A site made of greasy β-strands poses two chemical problems at once: exposed backbone groups need hydrogen-bond partners, and nonpolar side chains need shelter from water. The target here, a carbon-nitrogen hydrolase from Paenibacillus sp. yr247, offers such a surface to an 81-residue minibinder. All structures and binding changes described here come from computation, and none has been observed in the lab.

Target sequence: MPVFQTSIGKIGLLVCYDIFYPELARALTLQGVDIIVGISGSPKFEKDIFESIVKVRAMENTVWIVYTNLVGKEDETEYWGGGFIVGPGEKDKKIPGSPIVCKAPYEGECITIGEVDIRKIQEIRPYFPVLRDLTTRMYEQLADIHRKLT

Starting binder: MSADKPVRFPGPPGQPVMITKLGGRVFVAIFQAGPDAASDEPEVQVEVDDAVDLDPEDERELRRLARRAARRARREARRRR

Backbone model:
Amino acid sequence: MPVFQTSIGKIGLLVCYDIFYPELARALTLQGVDIIVGISGSPKFEKDIFESIVKVRAMENTVWIVYTNLVGKEDETEYWGGGFIVGPGEKDKKIPGSPIVCKAPYEGECITIGEVDIRKIQEIRPYFPVLRDLTTRMYEQLADIHRKLT
Amino acid sequence: MSADKPVRFPGPPGQPVMITKLGGRVFVAIFQAGPDAASDEPEVQVEVDDAVDLDPEDERELRRLARRAARRARREARRRR
């Protein structure tokens, strides 16, 4: 899981099935990542699950996520495109959620451009303080449980 | 107003993400391509989200940077095949 320090901010990378692991997005977040770039070649039957999971990853970690996907066909696989930018949340929403800032179409090659405001991360976290309240003991307990199964 | 140097992130061939600053604001370009990265032609459609409020000169620069990043990614994808 690479992390890149840049003049724009700290950027983390998740590839394909890495997105299914909440632990990986959290590890990037705990390293101070502002933007997670999620890269996939996701077939159409995975569309609903990936759209849902990526939004949850942004909300639960209070980070920006940029998700990309392929379009068109390759052999028997048809891709759904639909890349998007999702934000860390909105402090005045009744139902917590991570807003989609922009979204690419489901078909056709294109370039889709949206804007990211990294300062929103600091603005939202006081209202969704799960990271502040997170303890090392929670992760130690999880690791202990997992070790007993292996 | 000039953009800072774009930061481009590697991924599967034909799927670059470009992140750049322009006038202190951060913009992200998603290049959505087919698996064979069929063309490096400049006519790839560029859509700027309606909520982005830029003056015309800055918008033209942003579109230019995104097209250039996409062309580079397509060339790199071809060389790796």

At the start, the binder's third and fourth strands pair with the target backbone between C110 and V116. Binder V17, I19, V28 and I30 cover a hydrophobic patch that includes target I8, I35, V37, V66 and F84, while the binder's helix rests against target I111 and I113. Each candidate is built on and compared with the baseline, the best design up to that point.

The first candidate combines Q to L at position 45, E to K at position 47 and A to P at position 66, and computed binding goes down. Binder Q45 and E47 make backbone hydrogen bonds to target I111, and E47 also to I113, but their replacements keep no lasting contact and the binder sits differently. In the helix, binder P66 meets target I113 where alanine met I111. Proline may distort the helix, although the three substitutions cannot be judged separately. The starting design remains the baseline.

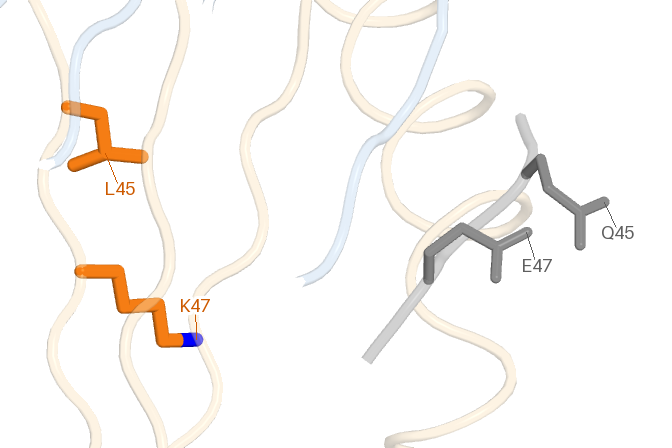
E to K at position 47 and Q to L at position 45, with the old binder overlaid on the new pose, old side chains gray and new ones orange; target residues, blue in close-ups, are too distant to appear. Dashes in these pictures mark polar contacts in a single prediction; the text goes by what most predictions agree on, which may be fewer bonds.

With A to P at position 33, computed binding goes up. This binder loop residue keeps its backbone hydrogen bond with target V71 and trades a contact with target E109 for one with L70. The proline ring suits a leucine neighbor and probably steadies the loop as well. P33 enters the baseline.

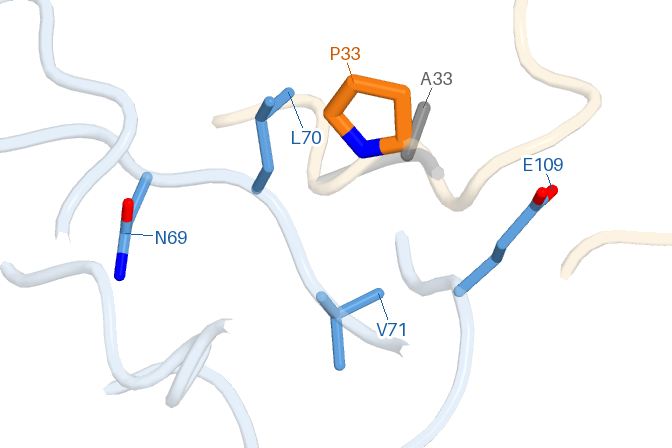
A to P at position 33, with target N69, L70, V71 and E109.

Changing F to H at position 27 sends computed binding sharply down. Binder F27, in the third strand, lies against target E115, whereas the histidine version yields no reliable placement on the target. A smaller, more polar ring may support this strand poorly, but there are no trustworthy new contacts to check that against. F27 stays.

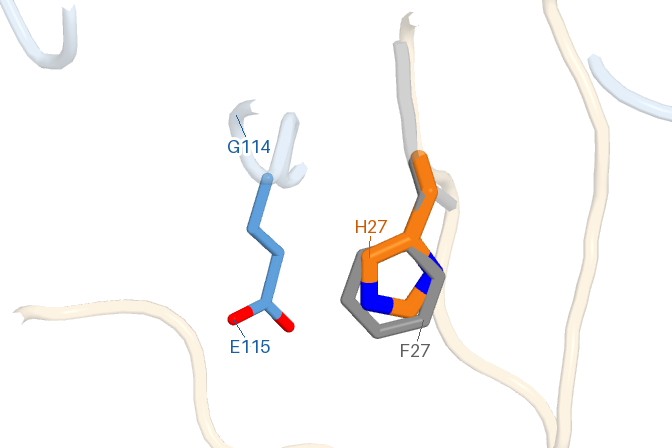
F to H at position 27, with target G114 and E115.

Computed binding also goes far down with Q to F at position 45. The binder loop loses its backbone hydrogen bond to target I111, the phenylalanine finds no stable partner, and the binder moves on the target. Leucine here accompanied the same loss, which suggests that hydrophobic replacements disturb the approach to the target strand. The baseline keeps Q45.

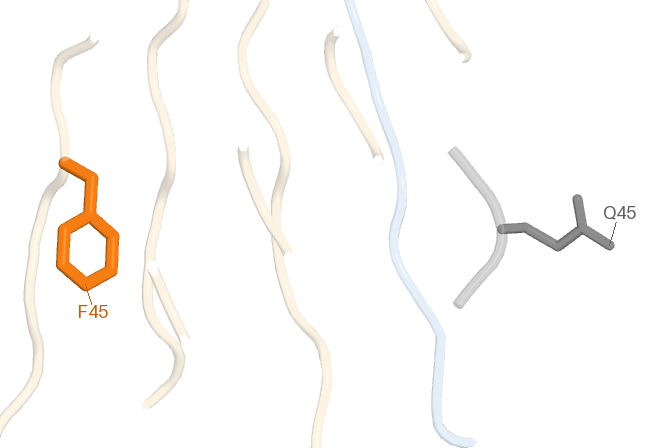
Q to F at position 45, with the old binder overlaid on the new pose and no target residue near enough to draw.

K to P at position 21 raises computed binding. In the binder's second strand, lysine hydrogen-bonds to the backbone of target S7 and touches I8, while proline keeps only the I8 contact. The hydrogen bond appears dispensable, though the contacts do not explain the gain. P21 is carried forward alongside P33.

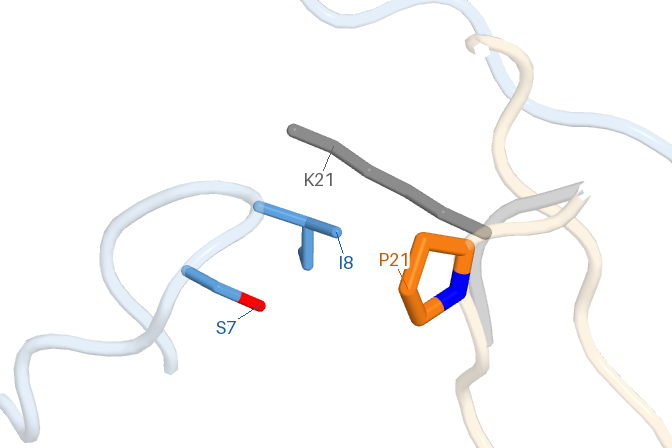
K to P at position 21, with target S7 and I8.

For I to L at position 19, computed binding goes down steeply. Isoleucine in the binder's second strand reaches target I8, I11 and I35, but leucine misses I11, and nearby binder P16 leaves target I39 and T68. The two side chains are equal in size, so shape is the likely issue: isoleucine branches next to the backbone, which favors strands and may fit this patch more closely. I19 is retained.

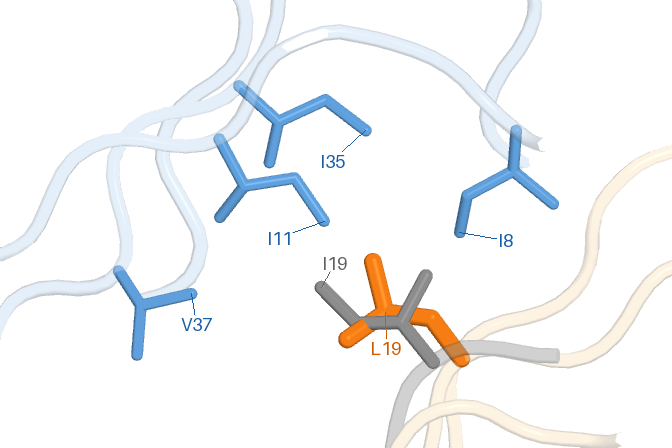
I to L at position 19, with target I8, I11, I35 and V37.

Substituting P to D at position 13 lowers computed binding. The proline in this binder loop has no regular target partner. Aspartate reaches target L70 but brings its negative charge close to target E74, and binder P10 and P12 lose their hold on target F4 and I39. Repulsion and a rearranged loop may both contribute in this setting. The baseline is unchanged.

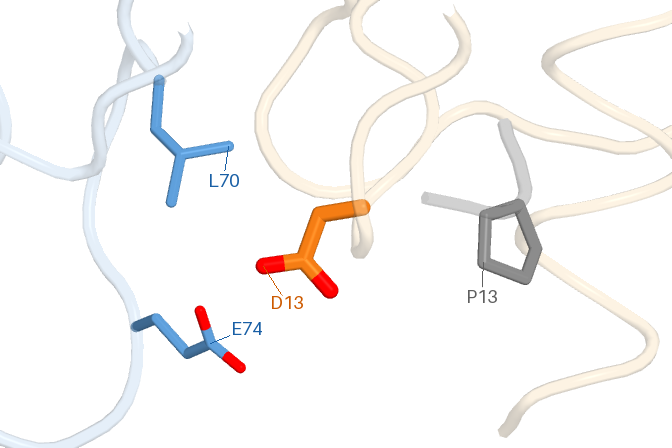
P to D at position 13, with target L70 and E74 and the old binder overlaid on the new pose.

The next candidate carries Q to E at position 15, I to L at position 30 and L to F at position 62, and computed binding goes down by a wide margin. Binder E15 gives up glutamine's contact with target I39. In the third strand, binder L30 keeps the backbone bond to target T112 but exchanges T68 for I85. Binder F62 only grazes target I113, which the helix's leucine covers. Any of these could be costly, and none is kept.

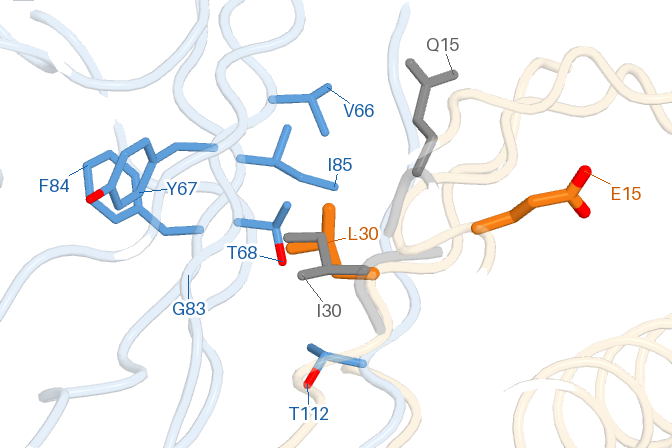
I to L at position 30 and Q to E at position 15, with target V66, T68, F84, I85 and T112 among the residues drawn.

Reversing a charge, R to E at position 8, takes computed binding down. Arginine in the binder's first strand just brushes target T6, and glutamate has no consistent contact. Binder V7 also loses target I8, and binder P16 loses target I39 and T68, so the effect is probably indirect, through the seating of the first two strands. R8 remains.

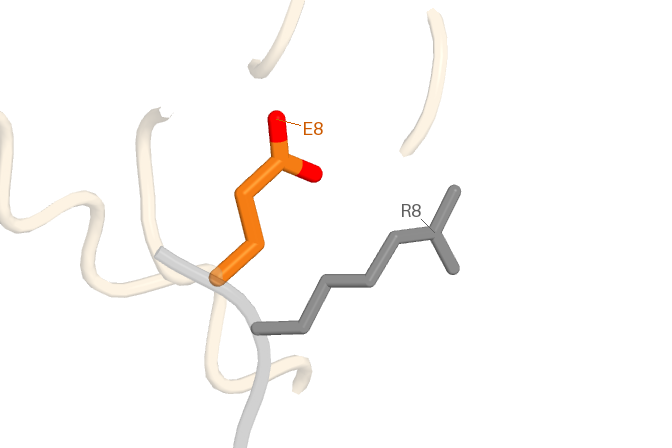
R to E at position 8, with the old binder overlaid on the new pose and no target residue in range.

When P to D at position 13 joins G to L at position 34 and V to I at position 52, computed binding goes down. All three binder loop residues add contacts: D13 with target L70, L34 with target V71 and E109, and I52 with target I113 and E115. Meanwhile binder V7, P10 and P12 come away from target I8, F4 and I39, which may outweigh the additions. The set is dropped.

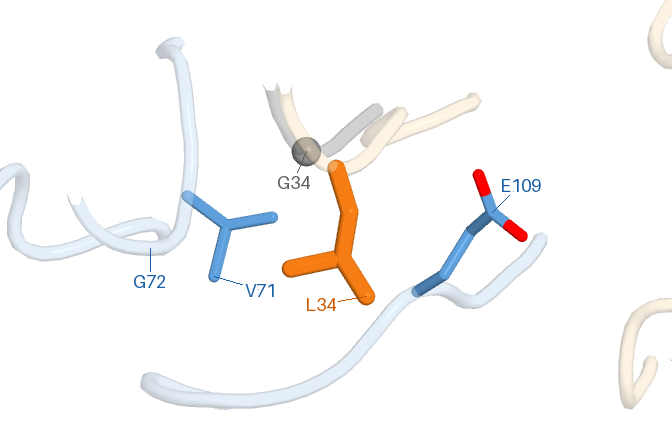
G to L at position 34, with target V71, G72 and E109.

On its own, G to L at position 34 moves computed binding down. Leucine preserves glycine's backbone hydrogen bond to target E109 and leans on that residue, without reaching target V71. Farther off, binder V7 and P16 lose target contacts. The local contacts give no clear reason for the decline, and the baseline keeps glycine.

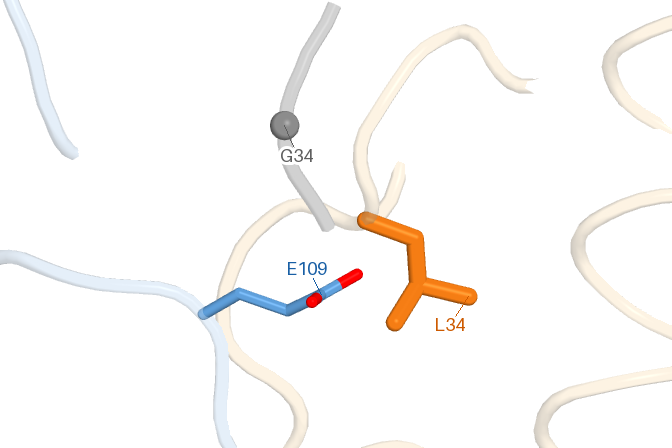
G to L at position 34, with target E109 and the old binder overlaid on the new pose.

A to I at position 29 brings computed binding down. Alanine in the binder's third strand skims target I111, T112 and I113, and isoleucine presses more firmly on I113. Binder P12 gains target T68, N69 and L70, but binder P10 and P16 lose their partners. The extra bulk beside the paired strands may force adjustments elsewhere, and A29 is kept.

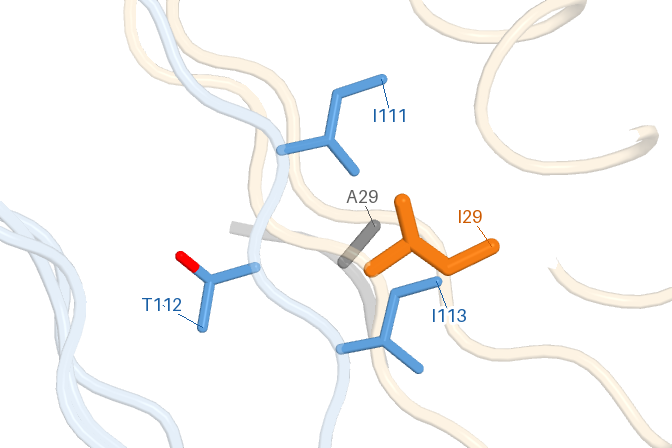
A to I at position 29, with target I111, T112 and I113.

A large drop in computed binding follows D to F at position 49. Just past the binder's fourth strand, aspartate touches target C102 and makes a backbone hydrogen bond with target I113. Phenylalanine loses both, leaving only a glancing contact with I113, and binder V52 lifts off target G114. The short polar residue probably helps the chain turn while keeping the strand paired. D49 stays in place.

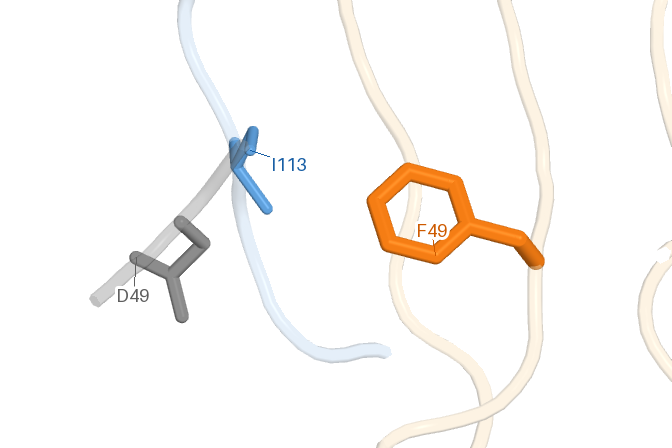
D to F at position 49, with target I113 and the old binder overlaid on the new pose.

With F to Y at position 27, computed binding goes down heavily. The ring still lies against target E115, yet binder F9, P10 and P16 lose target V37, F4 and I39. Tyrosine and histidine both add polarity, so this position seems to need a fully nonpolar ring, perhaps for the binder's own packing. The baseline holds on to F27.

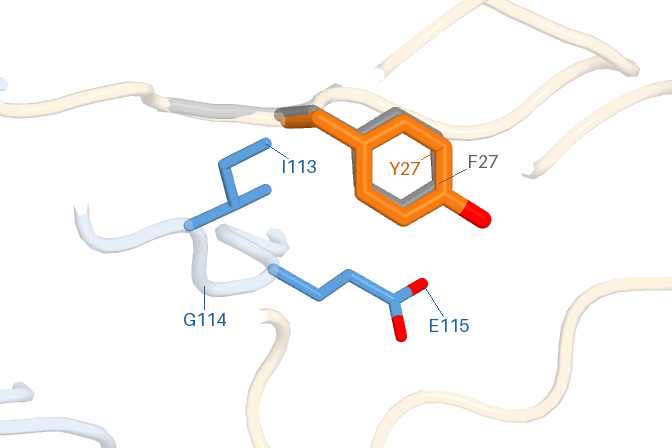
F to Y at position 27, with target I113, G114 and E115.

Taken together, P to D at position 13, P to L at position 16 and G to L at position 34 send computed binding up. Binder D13 meets target L70, and binder L34 meets target V71 and E109. In the second strand, binder L16 only grazes target T68, where proline rests on both I39 and T68. Its neighbor Q15, however, gains target L70 and a hydrogen bond to the backbone of target S40.

D13 and L34 are each unfavorable alone, so context matters. Removing the prolines may let the segment around binder Q15 settle differently, but L16 is never tested by itself and the gain belongs to the combination. All three join the baseline.

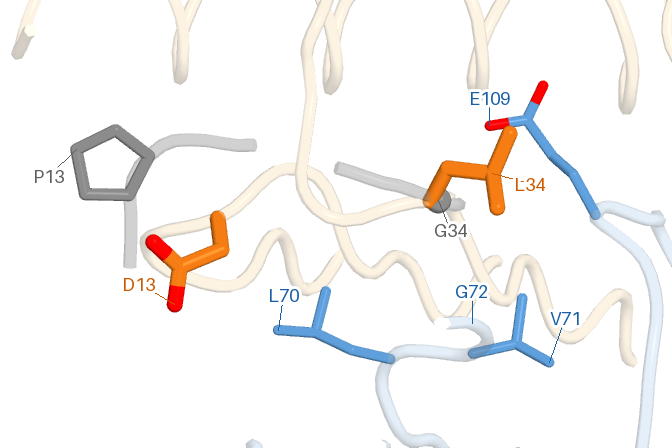
G to L at position 34 and P to D at position 13, with target L70, V71, G72 and E109.

Computed binding holds about level with P to E at position 21, L to A at position 34 and A to D at position 51. Binder E21 still touches target I8. Binder A34 loses target V71 but keeps the backbone bond to E109, and binder position 51 stays clear of the target. Unless opposing effects cancel, neither P21 nor L34 is essential here. The baseline stands.

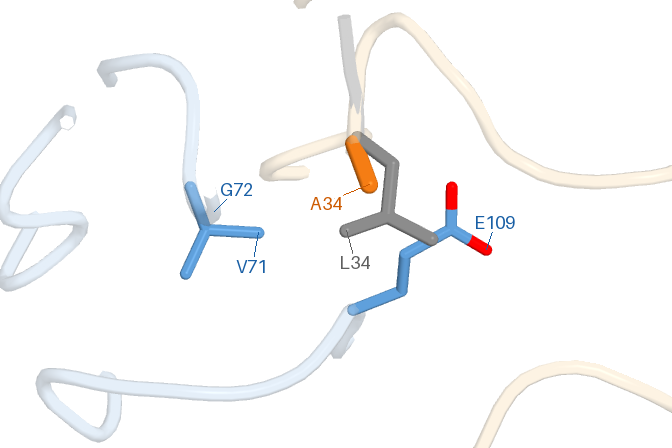
L to A at position 34, with target V71, G72 and E109.

Another candidate makes Q to L at position 15, V to F at position 28 and P to K at position 33, and computed binding goes a long way down. Binder L15 loses target I39 and the hydrogen bond to S40, while binder K33 swaps target L70 for E109. Binder F28 leaves target I85 and reaches I8 and I35, as binder I19 loses I35 and P21 loses I8. The ring may be crowding out its neighbors, though the blame cannot be divided. All three are discarded.

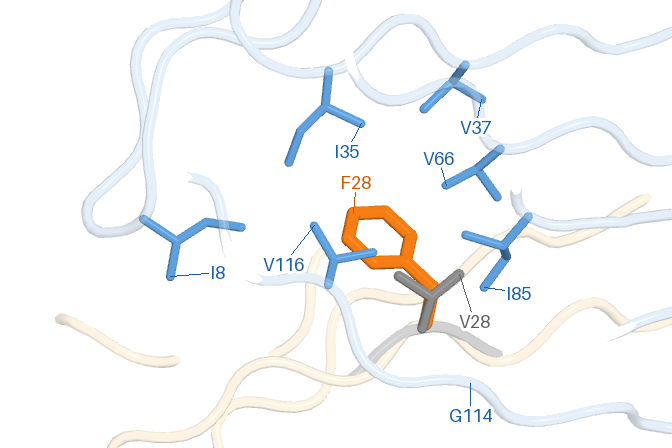
V to F at position 28, with target I8, I35, V37, V66, I85, G114 and V116.

L to K at position 62 drives computed binding far down. Lysine in the binder's helix still reaches target I113, but binder V46, V48 and V52 lose target I111, I113 and G114, respectively. A charge in this nonpolar cluster likely loosens the fourth strand and the loop after it. L62 is retained.

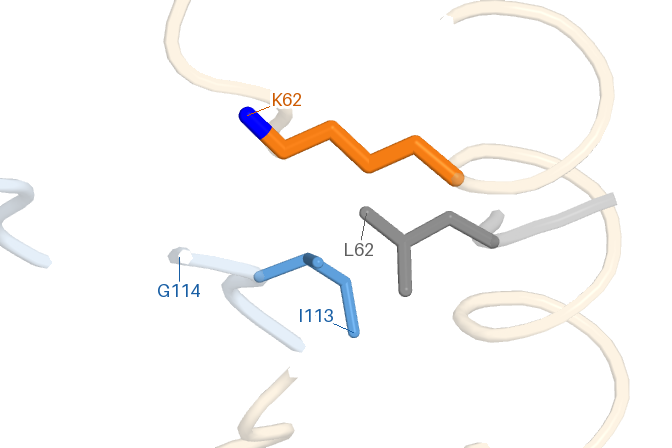
L to K at position 62, with target I113 and G114 and the old binder overlaid on the new pose.

L to W at position 34 leaves computed binding essentially unchanged. Tryptophan keeps leucine's contacts with target V71 and E109, including the backbone hydrogen bond, and adds target G72. This binder loop position appears to have room for bulk without profiting from it, so L34 stays.

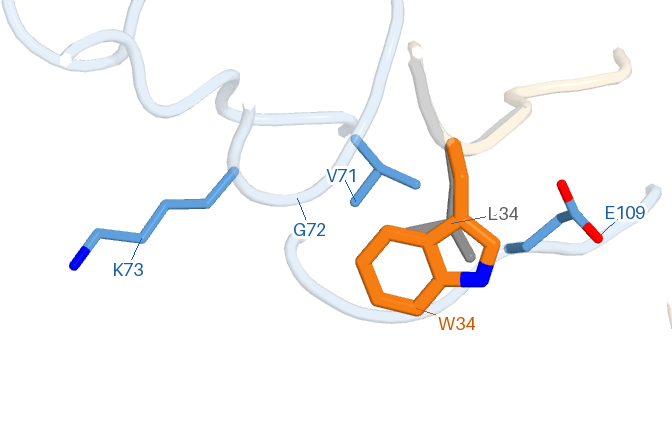
L to W at position 34, with target V71, G72, K73 and E109.

The best design overall is therefore the baseline carrying D13, L16, P21, P33 and L34. Its computed binding is far above that of the start, and its interface is predicted with confidence.

Final binder: MSADKPVRFPGPDGQLVMITPLGGRVFVAIFQPLPDAASDEPEVQVEVDDAVDLDPEDERELRRLARRAARRARREARRRR

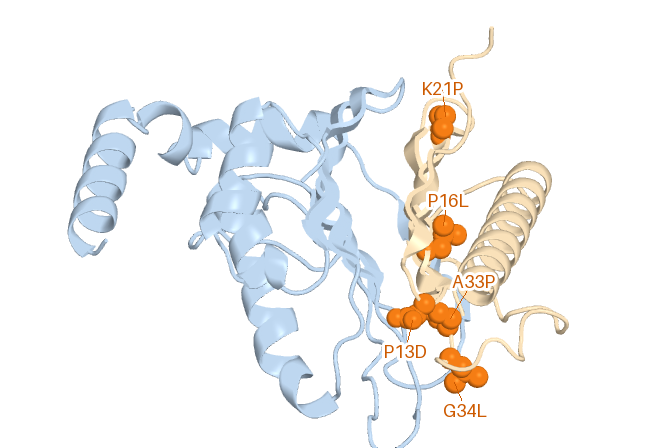
The whole final complex, with the target pale blue, the binder pale orange and side chains that differ from the start as orange spheres.

For this target, the predictions favor intact backbone pairing along C110 to V116, supplied by binder V26, V28, I30, Q32, Q45, E47 and D49. Beside that pairing, they favor branched aliphatic side chains over the hydrophobic patch, as at binder V17, I19, V28 and I30, with isoleucine clearly preferred to leucine at 19. They also favor phenylalanine at binder position 27, a small residue at 29 and leucine at 62 against target I113.

Near target L70 and V71, the predictions favor binder P33, along with the combination of D13, L16 and L34 in which Q15 bonds to target S40. In that background, binder position 34 accepts quite different sizes, and position 21 does better with proline than with the original lysine, though glutamate may serve too. Binder Q32's side-chain hydrogen bonds and the salt bridges from binder R25 and R74 to target E115 and E109 are present in both the starting and final models, but are untested. The changes to avoid, by these predictions, are polar rings at binder position 27, bulky aromatics at 45 or 49, lysine at 62, glutamate at 8, and added bulk that gains a local contact while unseating the neighboring strands.